Tuning a minibinder against an LprI-like domain

The target is a lysozyme inhibitor LprI-like N-terminal domain-containing protein from Bacteroidia, and the sequence used here may be just one domain of it. The binding site lies across its helices and mixes nonpolar, polar and charged side chains.

Target sequence: MKKIRYITIFCLIHLSGNFAFGQSATEPQHETLETFREKLNYQYMNMPLEEKRFLIQYQTDTFRIESTYRRNSENCLNESGTTKCLEEKAEEYNTMVTKYYMMLNQMLDDEERVALKHSQRTWLSYKTGERDLLISINESDAAQNDDNLRREALIYLNITQSRLELLKEYILLQY

Starting binder, a 63-residue minibinder: NEKNKKQAAAALAPYAEFFTKEELDDLFNKALAKIKELLGDADELTPSGMEEFRMFVMEEASK

A model of the two together, with the target as the first chain:
């Protein structure tokens, strides 16, 4: 019972604090992916093997994205460069959303897959609708400016990261 | 035609690890056909057309 409560609290905190996680993890882990994975093996050493492998895979995937962004951000000069770096990061997270959606789809039975497909369709429509709203708001501005584009990229990134976290939690329910 | 192939390949790249080469080739051909259908005579998909295309790819990959 306490395990279930902690998992629920962790999910809620993780969903709301996802971006803080990336910042903290990248600072202590600036050396190598290999060192990071060794730490995860110790952290999860008492987990059942299947769940441990999944969490290491998930943490590895997000570590790679955040490491790439950290390195690239040194060259993201001015608002335009920052926007490009955020867009690239969001596309990497979008690829992860697809990967984890397909992983979950392979784990579910036929009835559950129908529900998952509906959920993914709804999320894709939501993401596109929010982008369309932001474009409309920015076009109402007398002049398109780089700060508006940067905010658009950040919102798009946040929406995509939140979906990835949710898919991770659904997969964890299968173990 | 080359533009459409590039676009279909880009849309399928995230799905590639989940399919055999034969399955991926089938999805690629379906994606190309869908792009052609949505474009009609236009040079570029509208934002709405792009959404419909992404939705189509997801649904085909989820079968």
């Amino acid at each position: 019972m306490k395990k279930i409560r902690y998992i629920t609290i962790f999910c809620l905190i993780h969903l709301s604090g996802n971006f803080a996680f990336g910042q903290s993890a990248t600072e202590p882990q600036h050396e190598t992916l290999e060192t990071f994975r060794e730490k995860l093996n110790y952290q999860y050493m008492n987990m059942p093997l299947e769940e441990k492998r999944f969490l290491i895979q998930y943490q590895t995937d997000t570590f790679r994205i955040e490491s790439t962004y950290r390195r690239n951000s040194e060259n993201c000069l001015n608002e335009s460069g920052t926007t490009k770096c955020l867009e690239e990061k969001a596309e990497e997270y979008n690829t992860m959303v697809t990967k984890y959606y397909m992983m979950l789809n392979q784990m579910l039975d036929d009835e559950e897959r129908v529900a998952l497909k509906h959920s993914q369709r709804t999320w894709l429509s939501y993401k596109t609708g929010e982008r369309d709203l932001l474009i409309s708001i920015n076009e109402s501005d007398a002049a398109q400016n780089d700060d508006n584009l940067r905010r658009e990229a950040l919102i798009y990134l946040n929406i995509t990261q939140s979906r990835l976290e949710l898919l991770k939690e659904y997969i964890l329910l299968q173990y | 035609n080359e533009k459409n192939k590039k676009q279909a390949a880009a849309a399928l790249a995230p799905y590639a690890e989940f399919f055999t080469k034969e399955e991926l080739d089938d999805l690629f051909n379906k994606a190309l056909a869908k792009i052609k259908e949505l474009l009609g005579d236009a040079d570029e998909l509208t934002p709405s057309g792009m959404e419909e295309f992404r939705m189509f790819v997801m649904e085909e990959a989820s079968k």

Every structure and outcome here is a computed prediction, and none comes from an assay.

In the starting model, the binder's helix 1 rests against the target's T95 to M103 stretch, while its helix 3 lies along the target's Y101 and K117 to T128. Each mutant changes one binder residue and is compared with the baseline, the best design up to that point.

1. Problem: Is the E17D mutant likely to gain or lose affinity for the target? Solution: It is predicted to lose affinity. The binder's E17, on helix 1, only grazes the target's K99, and aspartate makes no lasting contact. The charge is unchanged but the side chain is one carbon shorter, which may weaken its attraction to the lysine, though so faint a contact is a thin explanation. E17 stays.

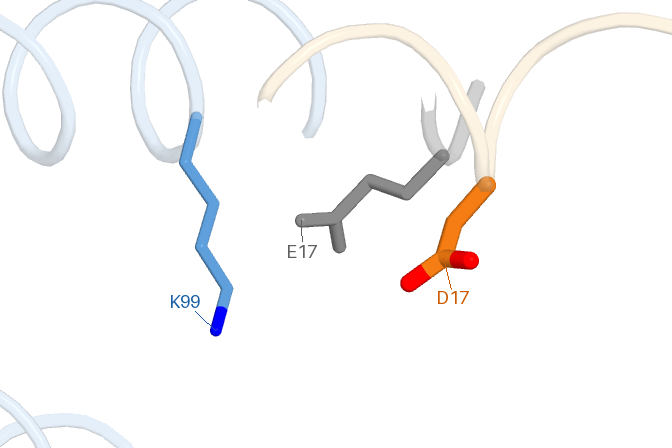
E17D near the target's K99, with the old side chain in gray, the new one in orange and target residues in blue. Each close-up shows one of several predicted models, with close polar atoms joined by dashes; the text follows the consensus of the predictions, so the two can differ.

2. Problem: Does the M58F mutant hold on to the target more tightly? Solution: The prediction says yes. On helix 3, phenylalanine sits against the same target residues as methionine: Y101, K117, Q120, R121 and L124. A rigid, flat ring plausibly fills this pocket better, since even its charged residues offer hydrocarbon stems. Elsewhere, the binder's E51 gains a salt bridge to the target's K127 and a hydrogen bond to Y156. The binder's F18 trades the target's K99 for Q106, and its S62 stops leaning on Y101. M58F joins the baseline.

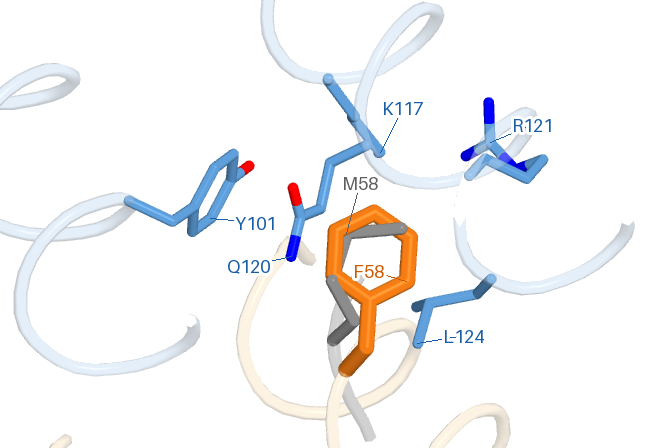
M58F among the target's Y101, K117, Q120, R121 and L124.

3. Problem: In what direction, if any, would F18Y move binding? Solution: Sharply upward, by prediction. The binder's F18, on helix 1, touches the target's M102, M103 and Q106. Tyrosine keeps M102 and Q106 but leaves M103, and the binder's neighboring F19 comes away from M102. These contacts do not explain the gain. Perhaps a hydroxyl suits the polar surroundings of Q106, although no new hydrogen bond appears. The baseline now carries M58F and F18Y.

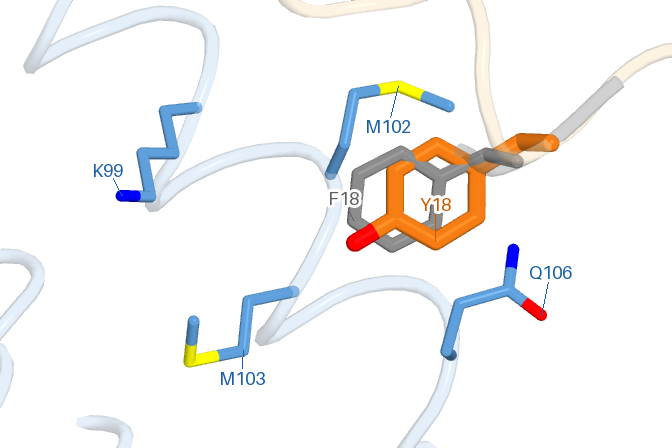
F18Y beside the target's K99, M102, M103 and Q106.

4. Problem: Should we expect E51K to gain or lose affinity? Solution: Expect a large loss. In the baseline, E51 on helix 3 forms salt bridges with the target's K127 and R131, hydrogen bonds to Y156, and nestles against T128, R131 and Y156. With lysine, no reliable bound arrangement emerges. The likely cause is that the mutation removes the salt bridges and puts a positive charge beside positive target residues. E51 stays.

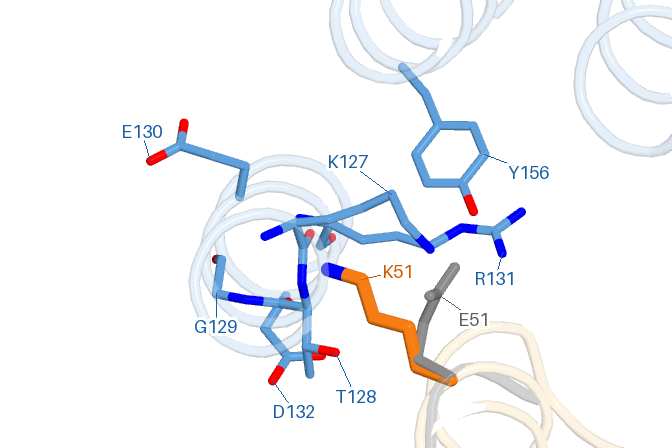
E51K laid onto the baseline's pose, near the target's K127, T128, R131 and Y156.

5. Problem: Does S48D give the binder a tighter hold? Solution: Seemingly not; its predicted grip loosens greatly. The binder's S48, on helix 3, hydrogen bonds to the target's D132, whereas the mutant cannot be placed on the target with confidence. Serine's hydroxyl can donate a hydrogen bond to a carboxylate. Aspartate normally cannot, and its negative charge probably repels D132. The mutation is dropped.

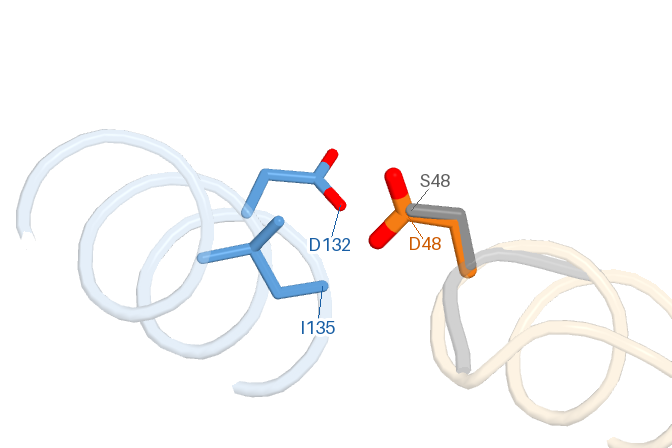
S48D laid onto the baseline's pose, next to the target's D132 and I135.

6. Problem: Which way, if any, would S48T shift binding? Solution: Neither way; predicted binding stays about level. Threonine also has a hydroxyl, and it preserves the hydrogen bond to the target's D132. Its extra methyl group seems to fit without adding anything useful. Together with S48D, this suggests that the position needs a small, neutral hydrogen bond donor. The baseline keeps serine.

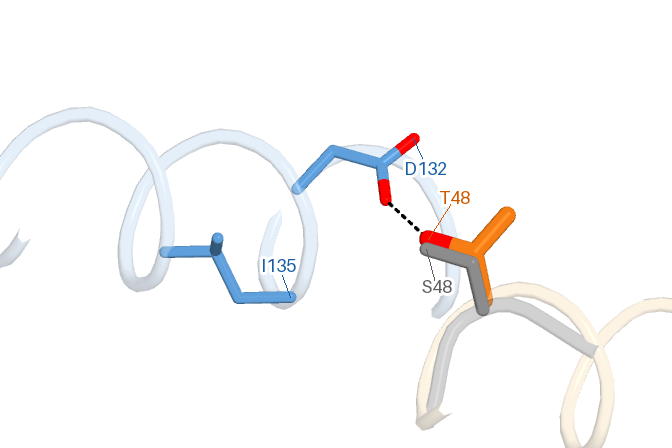
S48T next to the target's D132 and I135.

7. Problem: Is E51T likely to raise or lower affinity? Solution: It is predicted to lower it steeply. Glutamate reaches from helix 3 to the target's K127, R131 and Y156, but the threonine mutant has no dependable modelled complex. Threonine is short and uncharged, so it cannot replace the salt bridges. Unlike lysine, it brings no repulsion, which suggests that losing glutamate is costly in itself. The baseline is unchanged.

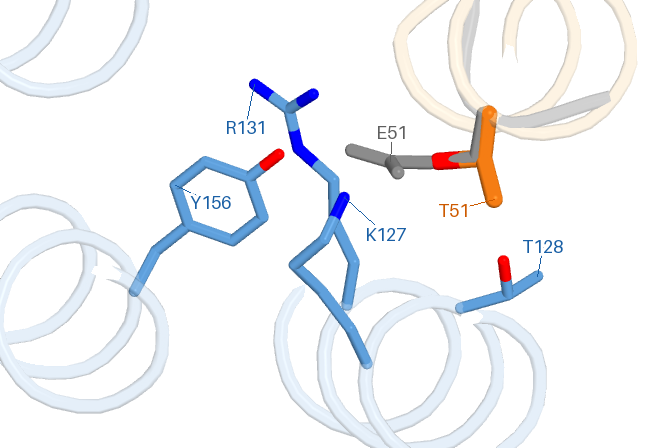
E51T laid onto the baseline's pose, with the target's K127, T128, R131 and Y156.

8. Problem: Does the F58I mutant cling more tightly to the target? Solution: Seemingly not; its predicted hold is far weaker. The binder's F58 occupies the pocket between the target's Y101, K117, Q120, R121 and L124, and with isoleucine the binder's placement becomes uncertain. Isoleucine is hydrophobic too, but it branches close to the backbone and probably lacks the reach of either phenylalanine or the original methionine. F58 stays.

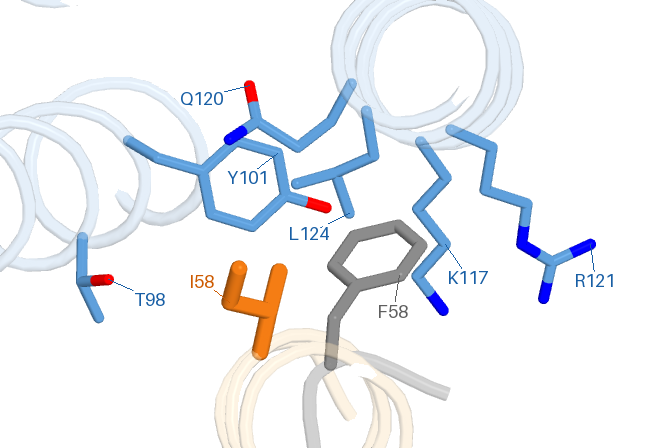
F58I with the target's Y101, K117, Q120, R121 and L124.

9. Problem: In what direction, if any, would F58L move binding? Solution: Far downward, in the prediction. Leucine still touches the target's Y101, Q120 and R121, but it misses K117 and L124. The binder's E51 also loses its packing against the target's R131, and its S62 loses a backbone hydrogen bond to K117. A shorter, branched side chain appears unable to span the pocket, with effects along helix 3. The baseline keeps phenylalanine.

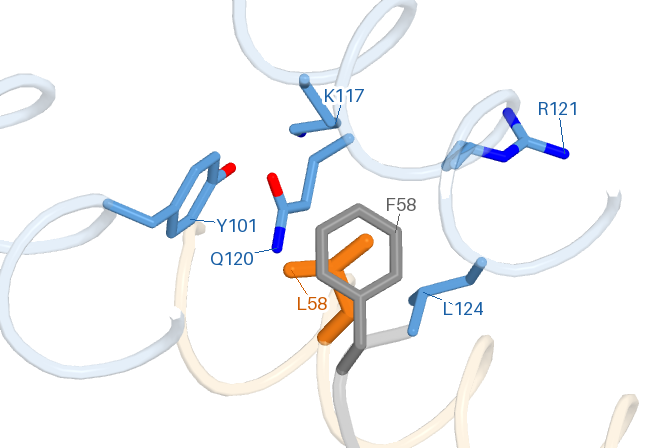
F58L with the target's Y101, K117, Q120, R121 and L124.

10. Problem: Is the E59D mutant likely to gain or lose affinity? Solution: Likely neither; predicted affinity holds about steady. The binder's E59, on helix 3, forms a salt bridge with the target's R121, and aspartate does the same. Arginine is long and flexible, so it can presumably meet either acid. The shortening that is costly at binder position 17 is tolerated here, but with no clear gain, E59 stays.

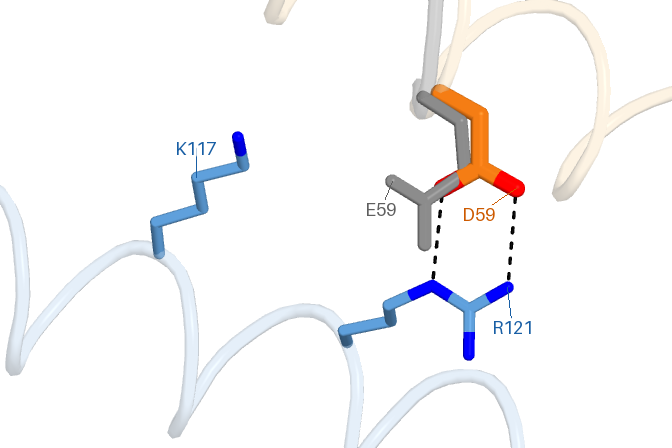
E59D near the target's K117 and R121.

11. Problem: Does Y15V tighten the binder's hold? Solution: Seemingly not; the predicted hold slackens drastically. The binder's Y15, on helix 1, lies against the target's T98 and M102, and the valine mutant yields no trustworthy bound structure. Valine is much smaller and probably leaves this surface uncovered. It is also less comfortable in a helix, which may add to the cost. Y15 stays.

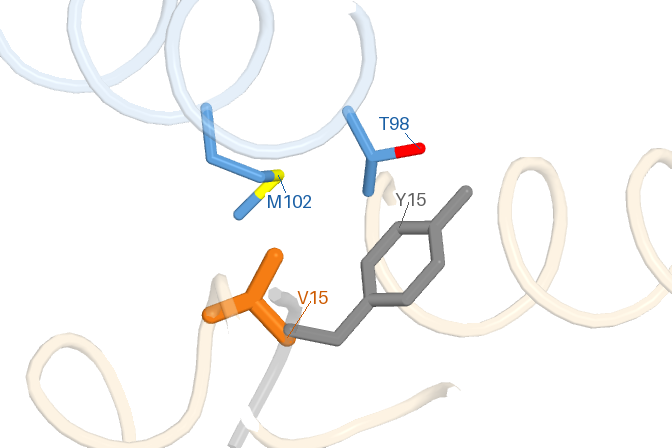
Y15V beside the target's T98 and M102.

12. Problem: Would M55Q move binding up, down or not at all? Solution: A long way down, by prediction. The binder's M55, about one turn from F58 on helix 3, rests on the target's R121, L124 and S125. With glutamine, the model settles on no convincing complex. The side chains are similar in length, so polarity is the likelier problem: an amide is a poor partner for leucine and the stem of arginine. Methionine is kept.

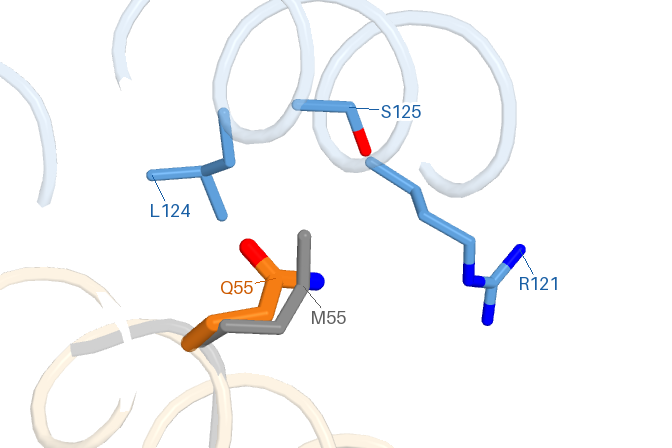
M55Q laid onto the baseline's pose, by the target's R121, L124 and S125.

13. Problem: Should we expect E51W to gain or lose affinity? Solution: A large loss is predicted. Tryptophan presses against the target's K127 and Y156, but glutamate's salt bridges, its hydrogen bond and its contacts with T128 and R131 all disappear. The binder's S48 also loses its hydrogen bond to the target's D132. The bulky ring apparently cannot make up for the missing charge, and it may displace this end of helix 3. E51 stays.

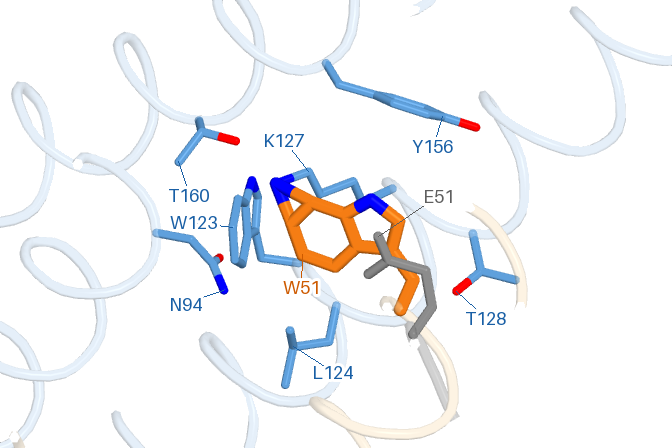
E51W among the target's L124, K127, T128 and Y156.

14. Problem: Does the Y15L mutant grip the target more firmly? Solution: Seemingly not; its predicted grip is much looser. Where tyrosine covers the target's T98 and M102, leucine leaves the binder without a credible docked position. Leucine is larger than valine and well suited to helices, so helix preference cannot explain both results. The missing aromatic ring, possibly with its hydroxyl, is a better guess. The mutation is set aside.

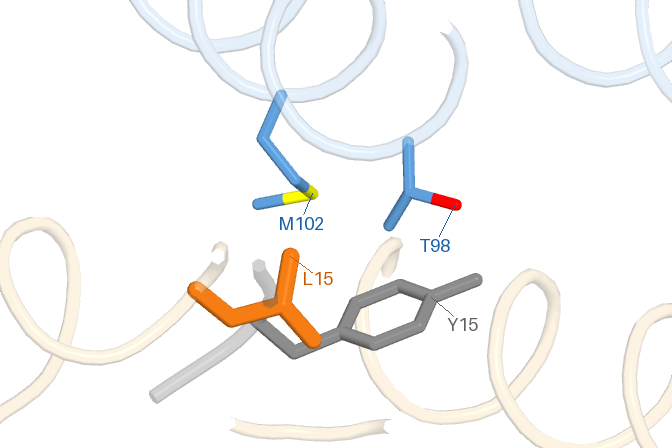
Y15L beside the target's T98 and M102.

15. Problem: In what direction, if any, would P47R move binding? Solution: No direction; the prediction stays roughly put. The binder's P47, early in helix 3, touches the target's R131 and I135. Arginine keeps those contacts and extends to the target's E152, forming a salt bridge. The benefit may be offset by the cost of fixing a flexible side chain in place, or by the nearby positive charge of R131. The baseline keeps proline.

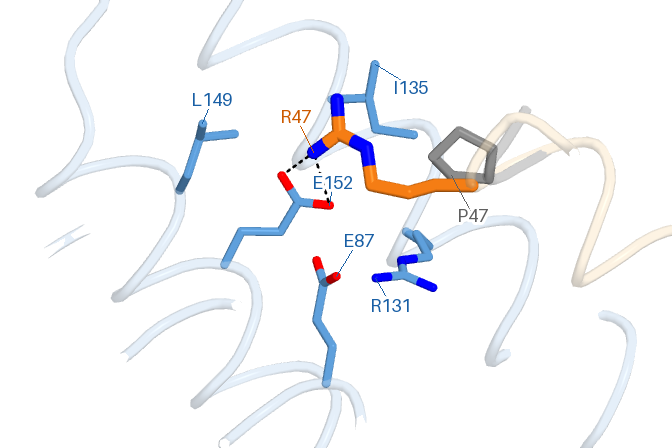
P47R near the target's R131, I135 and E152.

16. Problem: Is E51Y likely to improve or reduce affinity? Solution: It is predicted to reduce it heavily. Tyrosine retains the packing against the target's T128, R131 and Y156, but not the salt bridges or the hydrogen bond. The binder's S48 lets go of the target's D132, and its M55 parts from S125. Positive, small polar and aromatic replacements all fare badly, which points to glutamate's carboxylate as the feature that matters. E51 stays.

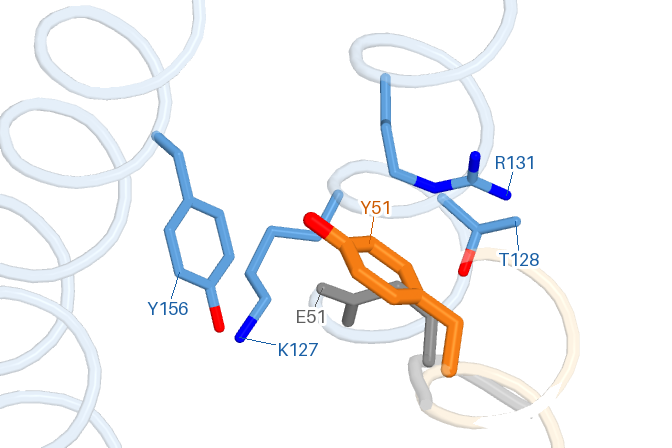
E51Y with the target's K127, T128, R131 and Y156.

17. Problem: Does the F58Y mutant hold the target more tightly? Solution: Seemingly not; its predicted hold weakens severely. Tyrosine adds only a hydroxyl to the ring enclosed by the target's Y101, K117, Q120, R121 and L124, yet no reliable complex results. The hydroxyl may crowd the pocket or be buried without a partner. The same swap is strongly favored at binder position 18, so its value evidently depends on the surroundings. F58 stays.

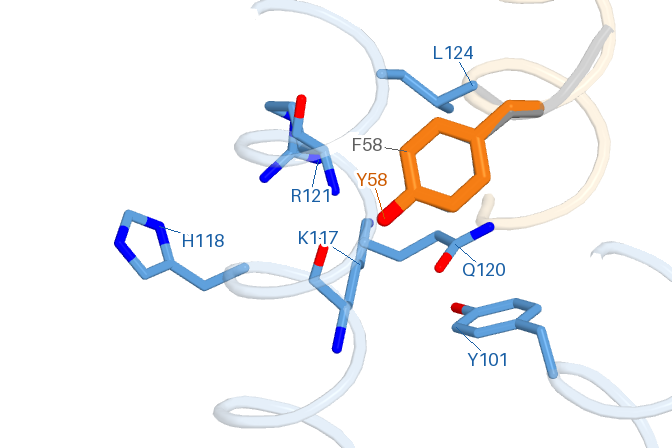
F58Y laid onto the baseline's pose, among the target's Y101, K117, Q120, R121 and L124.

18. Problem: Which way, if any, would Y15D shift binding? Solution: Steeply downward, as computed. Tyrosine's contact with the target's T98 and M102 gives way to a binder whose position cannot be pinned down. Like valine and leucine, aspartate lacks the broad ring, and it probably pays extra for bringing a charge to a largely nonpolar patch. Y15 stays.

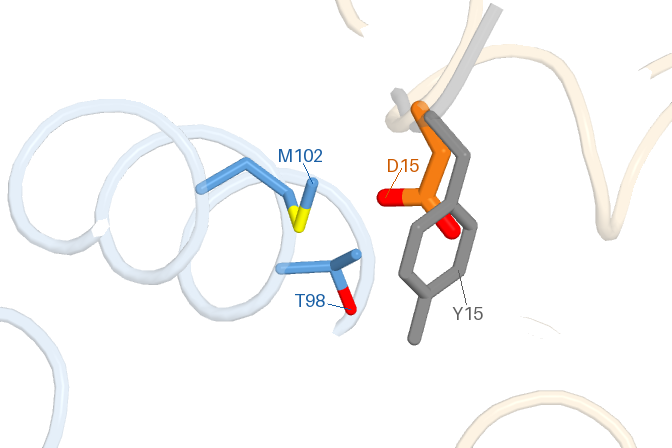
Y15D laid onto the baseline's pose, beside the target's T98 and M102.

The best design overall carries M58F and F18Y. It is predicted to bind far better than the starting design, and its interface is modelled with confidence.

Final binder: NEKNKKQAAAALAPYAEYFTKEELDDLFNKALAKIKELLGDADELTPSGMEEFRMFVFEEASK

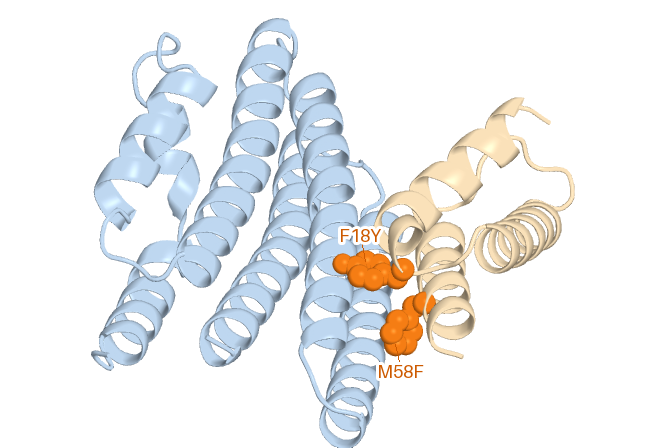
The final complex, with the target in pale blue, the binder in pale orange and the side chains that differ from the start as orange spheres.

So what does this target want? On the binder's helix 1, the predictions favor tyrosine at both 15 and 18, flanking the target's M102, and glutamate over aspartate at 17. On helix 3, they favor phenylalanine at 58 in the pocket by the target's Y101 and L124, with nonpolar methionine beside it at 55. They also favor glutamate at 51, facing the target's K127, R131 and Y156, and serine or threonine at 48 to bond with D132. There is more freedom at binder position 59, which takes either acid, and at 47, which takes proline or arginine.

The predictions argue against smaller, nonaromatic residues at binder position 15, an acid at 48, a polar amide at 55, and branched aliphatic residues or tyrosine at 58. At 51, they disfavor giving up the negative charge, even for a ring that still touches the target.